The binder covers a largely helical surface of the ribosomal processing cysteine protease Prp from Proteinivoraceae. Small and hydrophobic side chains make up much of this surface, with polar and charged groups among them. The starting design, an 88-residue minibinder, lays its first two helices and the loop between them across it.

Target sequence: MVKVSFKKEKENYVGYEIVGHSGYSQHGEDIVCAAISALAQTTLLGIKKLVTEDLTYDVRSGYLKVTYPKKLTEKQRADVNLLTEAMFLGLREIEKQYEKYLKVSIVSI

Starting binder sequence: MSEEEEEELEELIEEAKRLLRLAAEQLLKMREYLLENMDDPEKVREFIELMNEEPFYAYMKIAKALGIKKGEFPELEEVFEEIMERFR

Modelled complex:
Amino acid sequence: MVKVSFKKEKENYVGYEIVGHSGYSQHGEDIVCAAISALAQTTLLGIKKLVTEDLTYDVRSGYLKVTYPKKLTEKQRADVNLLTEAMFLGLREIEKQYEKYLKVSIVSI
Amino acid sequence: MSEEEEEELEELIEEAKRLLRLAAEQLLKMREYLLENMDDPEKVREFIELMNEEPFYAYMKIAKALGIKKGEFPELEEVFEEIMERFR
């Protein structure tokens, strides 16, 4: 199962994490992972190119973690929230059809 | 390949086609948002050029996950080509 968790502090996204890949995983998990990578990498690149270069990420096989900077202008925060919400909604649409292979959640901190 | 294995692969190919189309739809929605809401059109254009490569990488990753070579399943490649036309 691929698990995507979005971290929120009140109404603001502070990052996201994608876990769930193995050399012995089901083929369904592997193709779902390929599809969500397009959304996750696009969101990361979009924030980095258009909003702020001051974010951190950890990329490994079957693992991606993105952490947003704490210091954002009001405009930057709105843009980050909108792009991240777009990713969340897109993954929820994929989850609706692939619930055996994908779990999407929001975690409040 | 046994008959059961062939049927399982065909089902995975159909799921892969559906996933590619679904992911492409979400990417295109994000592109529309960027064109409508971001203030720097040159940066948006540069990002869109980068975004246009993501369906190719998704296709390559799916092909690897299924253990298939390029061109081995024309129907999957046809969906990929359809998607790439939308991102040009």

All structures and outcomes described here are model predictions, not experimental findings. Each step mutates the working design, meaning the best sequence so far, and is compared with it.

## Step 1: L27Q+I62L

L27Q+I62L is predicted to be strongly deleterious. In the starting design, Leu27 of helix 1 rests against the target's Ala38, Leu39 and Thr42, while Ile62 of helix 2 meets target Ile31 and Ala34. The variant cannot be placed reliably on the target. Burying a polar amide in place of leucine is a plausible cause, although the change of shape at position 62 may contribute.

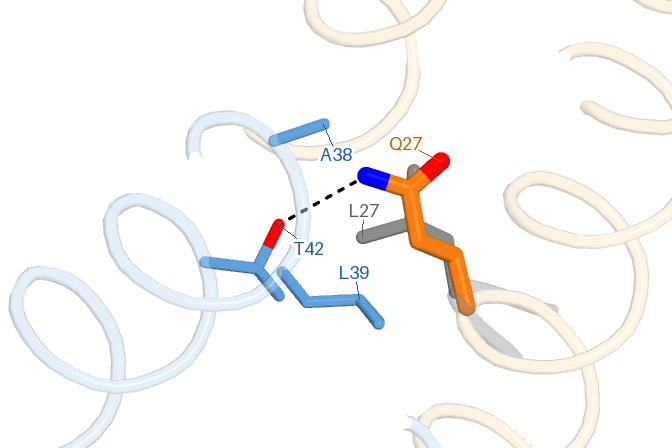
L27Q beside target Ala38, Leu39 and Thr42, with the old side chain in gray, the new one in orange and target residues in blue. Here and below, any dashes link polar atoms that lie close in one sampled model; the discussion ignores those that don't recur across predictions.

## Step 2: A23F+F47Y

Predicted affinity is much lower with A23F+F47Y. The binder's Ala23 sits against target Ala35, and its Phe47, on helix 2, covers target Thr42, Leu45, Gly46 and Leu50. No dependable binding mode emerges for the variant. Both mutations add bulk where the chains already meet, so either could crowd the interface.

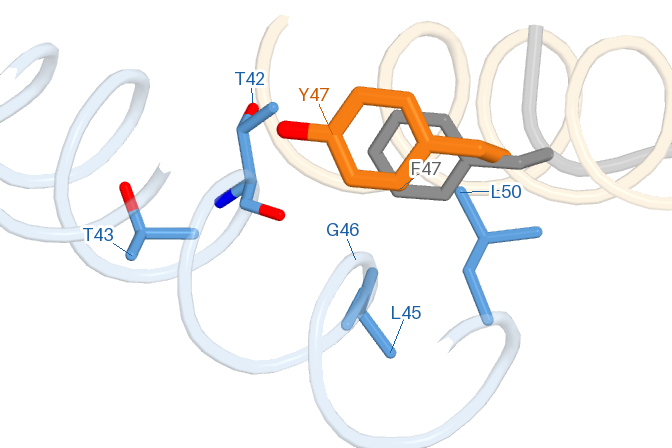
F47Y, superimposed on the earlier design's pose, with target Thr42, Leu45, Gly46 and Leu50.

## Step 3: E15D+Y33L

E15D+Y33L is predicted to be beneficial and becomes the working design. On helix 1, the shorter Asp15 keeps the hydrogen bond to target Tyr98 and now also lies against that residue, while binder Arg18 gains both kinds of contact with it. Leu33 only grazes target Leu82 and Ala86, whereas the tyrosine rested on Leu82. A closer fit around Tyr98 may explain the gain, but neither mutation is tested alone.

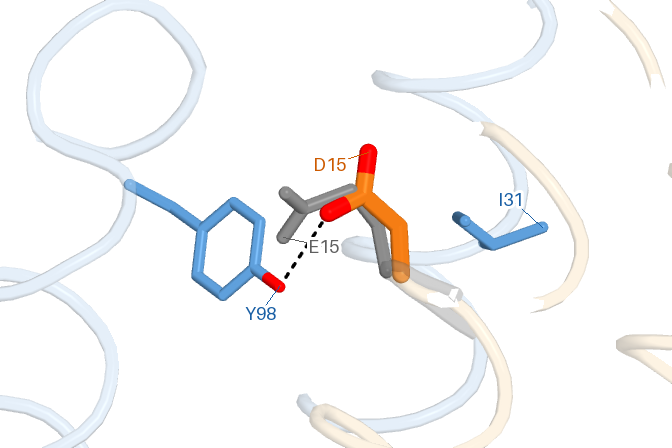
E15D with target Ile31 and Tyr98.

## Step 4: L19W+L33K

With L19W+L33K, predicted affinity is far lower. Binder Leu19 nestles among target Ile31, Val32, Ala35 and Tyr98, a hydrophobic site that may be too small for tryptophan. Lys33 would also bring a charge near target Leu82. The modelled complex is too uncertain to distinguish these explanations.

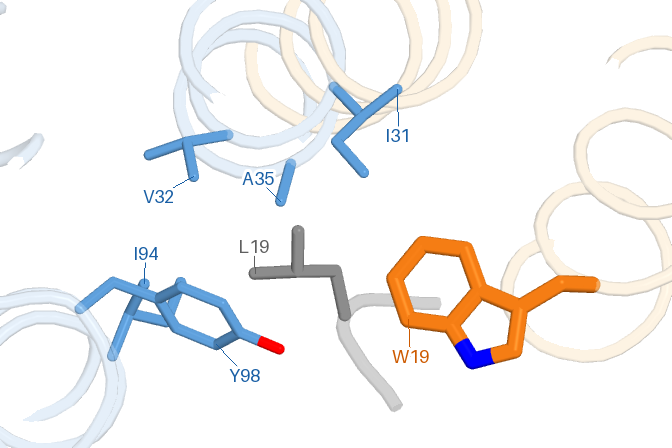
L19W, overlaid on the earlier design's pose, among target Ile31, Val32, Ala35, Ile94 and Tyr98.

## Step 5: R18T+M38R

The pair R18T+M38R is predicted to be highly deleterious. Binder Thr18 still touches target Tyr98 but lacks the arginine's hydrogen bond. In the binder's loop, Met38 lies against target Asp79 and Leu83, whereas Arg38 ends up near the similarly charged target Lys75. Binder Gln26 also loses contact with target Glu93. Repulsion and the missing hydrogen bond could both carry a cost.

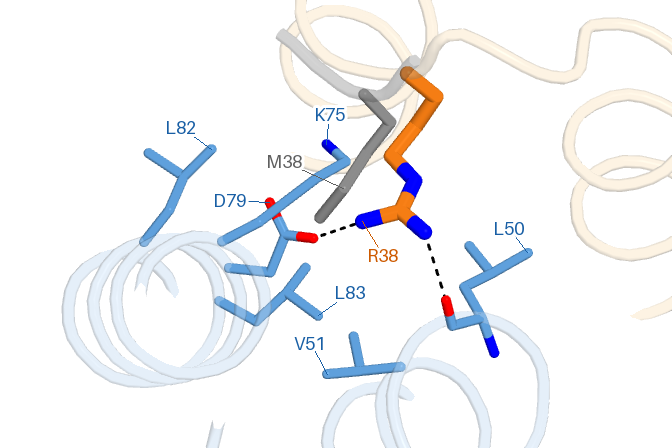
M38R with target Leu50, Lys75, Asp79 and Leu83.

## Step 6: L50D

L50D alone gives higher predicted affinity and is carried forward. The binder's Leu50, on helix 2, offers only nonpolar contact to target Lys49, whereas aspartate forms a salt bridge with it. Elsewhere, binder Leu33 settles against target Leu82. The likely lesson is that this lysine is better served by a partner for its charge than by a hydrophobic neighbour.

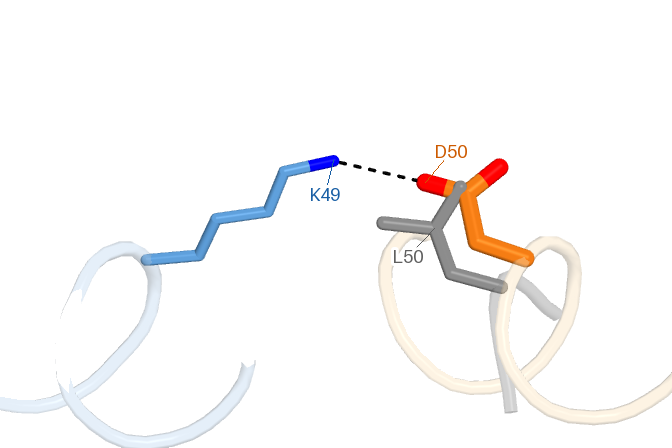
L50D beside target Lys49.

## Step 7: R18E+L33I

R18E+L33I is predicted to be neutral, and the working design stays as it is. Binder Ile33 contacts target Leu82 as leucine does. Glu18 remains against target Tyr98, but the hydrogen bonds to that tyrosine from binder positions 15 and 18 disappear. Binder Met38 trades target Leu83 for Leu50. Those hydrogen bonds therefore seem dispensable, unless another change compensates for them.

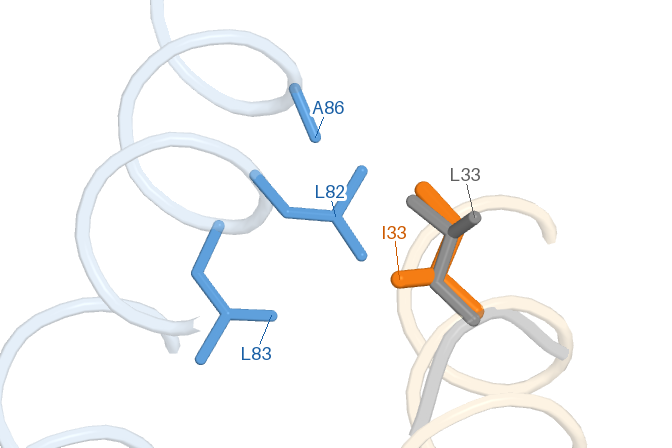
L33I with target Leu82, Leu83 and Ala86.

## Step 8: L27I+N37D

Predicted affinity falls sharply with L27I+N37D. Locally, little changes: binder Ile27 still meets target Ala38 and Thr42, and Asp37 retains the backbone hydrogen bond with target Lys75 and the contact with Leu82. However, binder Asp39 loses its salt bridge to Lys75, binder Val44 leaves target Leu50, and binder Met38 shifts from target Leu83 to Leu50. Isoleucine's branching near the backbone or the added charge may alter how the binder sits.

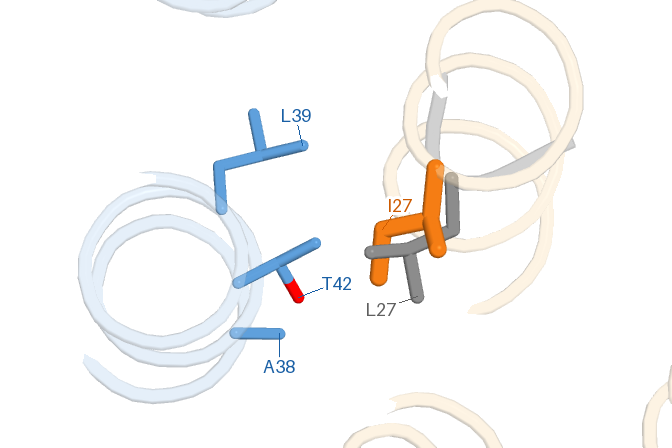
L27I against target Ala38, Leu39 and Thr42.

## Step 9: L27F

On its own, L27F is predicted to be strongly deleterious. The ring keeps the leucine's contacts with target Ala38 and Thr42 and adds Leu39, and binder Glu54 gains a hydrogen bond to Thr42. Yet the binder's Ala23, Met30 and Val44 part from target Ala35, Ala86 and Leu50, respectively. A larger residue here appears to gain local contact at the expense of the wider fit.

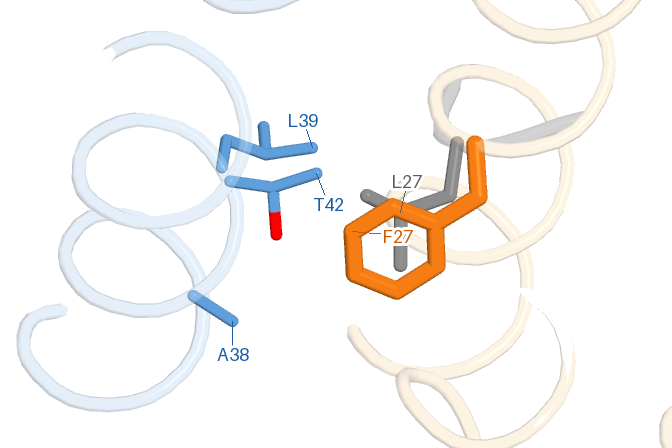
L27F against target Ala38, Leu39 and Thr42.

## Step 10: N37H+L66T

N37H+L66T yields much lower predicted affinity. At the end of helix 1, His37 stays on target Leu82 but lacks the backbone hydrogen bond with Lys75. On helix 2, Thr66 scarcely reaches target Ile31, which leucine covered, and binder Ala65 loses its backbone hydrogen bond with target His27. Both ends of the interface seem to loosen, despite a new hydrogen bond from binder Arg18 to target Gln97.

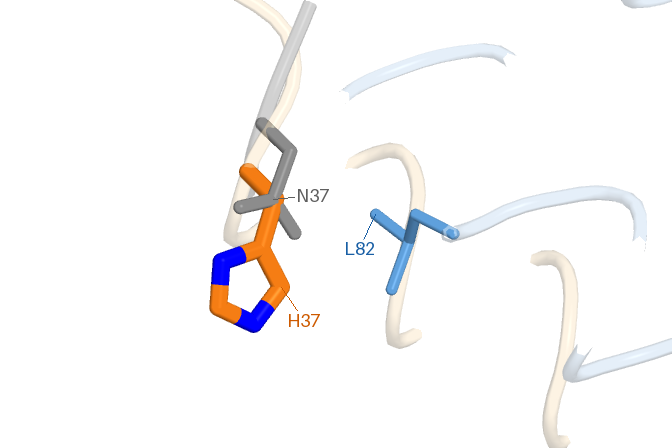
N37H beside target Leu82.

## Step 11: Q26H+F47E

A large deleterious effect is predicted for Q26H+F47E. In the working design, Gln26 lies over target Leu39 and Gly90, and Phe47 covers the patch around target Gly46. The variant finds no credible placement. A carboxylate on that mostly nonpolar patch would be costly to strip of water, though the histidine may also fit poorly.

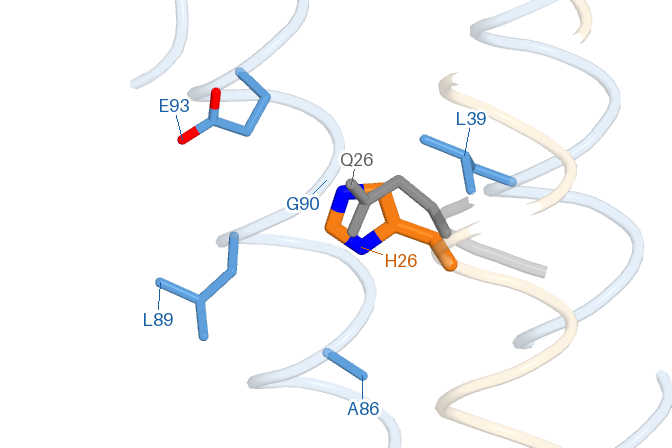
Q26H with target Leu39, Gly90 and Glu93.

## Step 12: D39T+F47M

For D39T+F47M, predicted affinity is far lower. Thr39 in the binder's loop cannot form the aspartate's salt bridge and only brushes target Lys75. Met47 reaches the same target residues as phenylalanine, and binder Asp50 gains contact with target Leu45. The loss may reflect the missing charge pair, the exchange of a rigid ring for a flexible chain, or both.

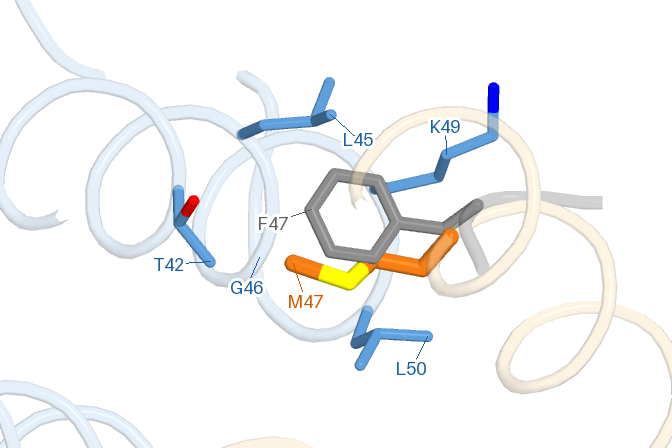
F47M over target Thr42, Leu45, Gly46 and Leu50.

## Step 13: F47S+E54V

F47S+E54V is predicted to be severely deleterious. Binder Glu54 makes only marginal contact with target Ala38, Gln41 and Thr42, whereas Phe47 is closely engaged. Serine removes most of that residue's hydrophobic surface, which could explain why the variant has no well-defined position on the target. The valine's effect cannot be separated out.

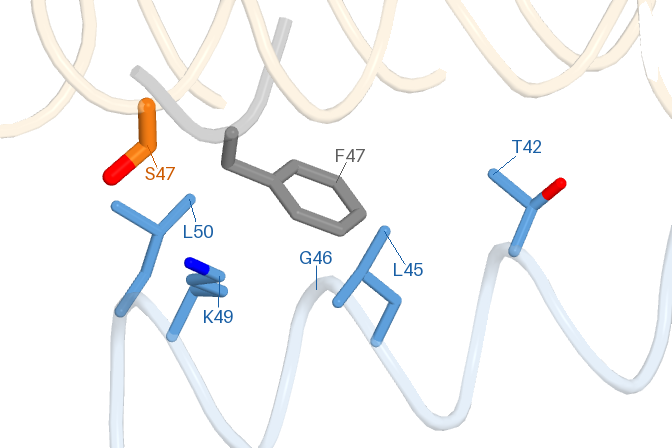
F47S with target Thr42, Leu45, Gly46 and Leu50.

## Step 14: F47Q

The single mutation F47Q greatly lowers predicted affinity. With an amide replacing the ring over target Thr42, Leu45, Gly46 and Leu50, the complex is no longer modelled reliably. This isolates binder position 47 and suggests that its nonpolar packing anchors the interface. Because glycine has no side chain, Gly46 probably leaves a shallow hollow that suits a flat ring.

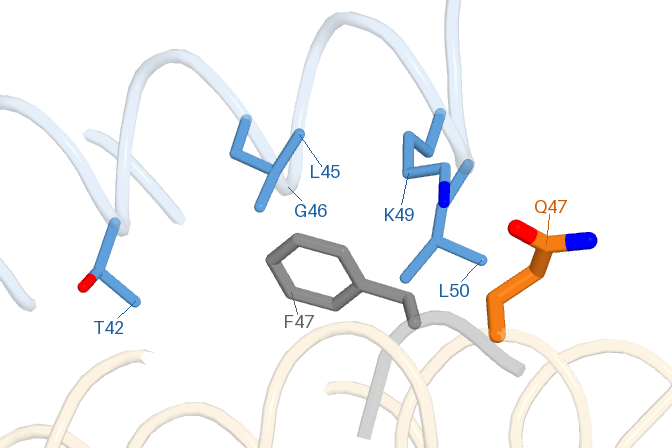
F47Q with target Thr42, Leu45, Gly46 and Leu50.

## Step 15: E54I+K61R

E54I+K61R is predicted to be beneficial, and both helix 2 mutations join the working design. Ile54 sits firmly on target Ala38 and Thr42, which glutamate hardly reached. Arg61 preserves the lysine's contact with target Ala34 and adds a hydrogen bond to Ser37, while binder Met38 gains target Leu50. Better hydrophobic coverage and the reach of the guanidinium group may each contribute.

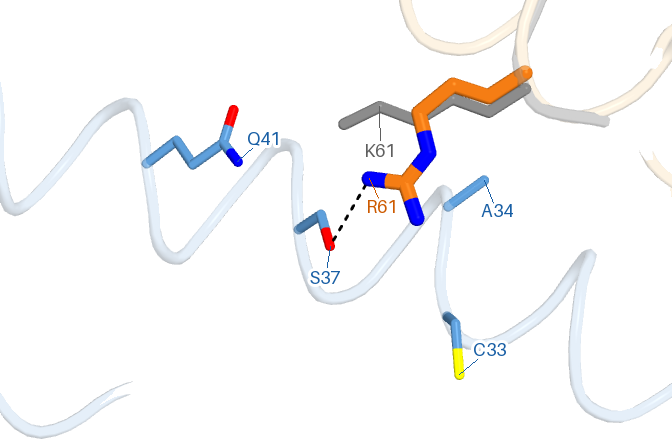
K61R near target Cys33, Ala34, Ser37 and Gln41.

## Step 16: F47W

Predicted affinity is much lower for F47W. Binder Trp47 retains the phenylalanine's partners and adds a hydrogen bond to the backbone of target Thr42, and binder Asp15 gains a backbone hydrogen bond with target Tyr98. These contacts do not explain the loss, although the larger ring may fit only with strain.

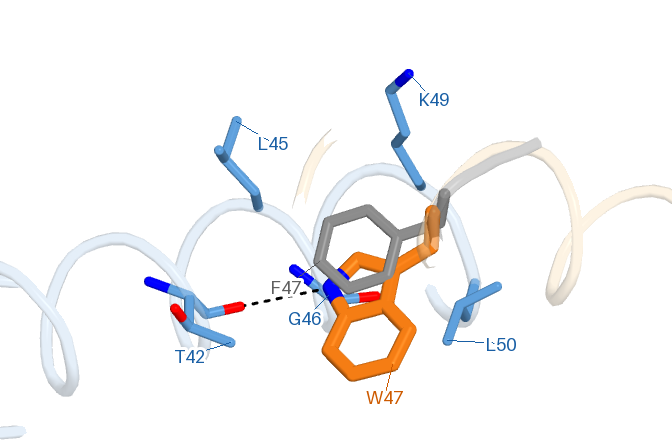
F47W over target Thr42, Leu45, Gly46 and Leu50.

## Step 17: Q26T+L34A

Q26T+L34A gives higher predicted affinity and is retained. Both mutations shorten side chains on helix 1. Thr26 keeps target Leu39 and Gly90 but releases Glu93, and Ala34 largely gives up the leucine's contacts with target Leu50 and Leu83. Between them, binder Met30 now reaches target Leu83 and Met87. Binder Asp50 gains target Leu45, while Asp39 loses its salt bridge to target Lys75. Smaller neighbours may let Met30 settle more deeply, though the benefit belongs to the pair.

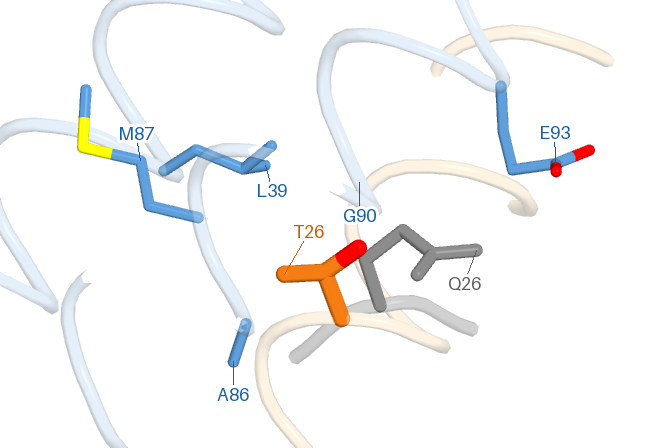
Q26T with target Leu39, Met87, Gly90 and Glu93.

## The resulting design

The best design overall carries E15D+Q26T+Y33L+L34A+L50D+E54I+K61R. Its predicted affinity is far higher than that of the starting design, and its interface is modelled with confidence.

Final binder sequence: MSEEEEEELEELIEDAKRLLRLAAETLLKMRELALENMDDPEKVREFIEDMNEIPFYAYMRIAKALGIKKGEFPELEEVFEEIMERFR

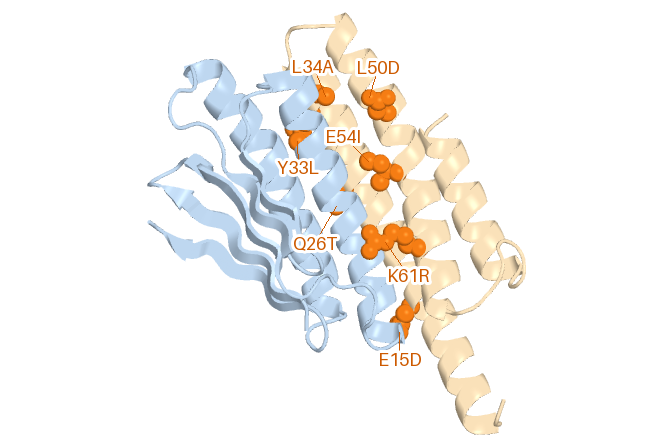
The whole final complex, with the target in pale blue, the binder in pale orange and side chains that differ from the start as orange spheres.

The predictions favor a hydrophobic centre with closely matched side-chain sizes. The clearest preferences are for binder Phe47 over target Gly46, where glutamine and tryptophan each do much worse, and for binder Leu27 beside target Leu39 and Thr42, where phenylalanine does much worse. The binder's Leu19, Ala23, Met30, Ile62 and Leu66 extend this nonpolar face. Evidence from paired mutations also supports isoleucine at position 54 and small residues at 26 and 34, flanking Met30.

Around that centre, the predictions favor complementary polar groups, most clearly binder Asp50 opposite target Lys49. Arg61 near target Ser37 and Asp15 near target Tyr98 each belong to a beneficial pair, although the hydrogen bonds to Tyr98 may be expendable. The predictions argue against polar or oversized residues in the centre and, less certainly, against a positive charge in the loop near target Lys75. Added contacts alone are a poor guide on this surface, where the favored side chains appear to be those that let both helices stay seated.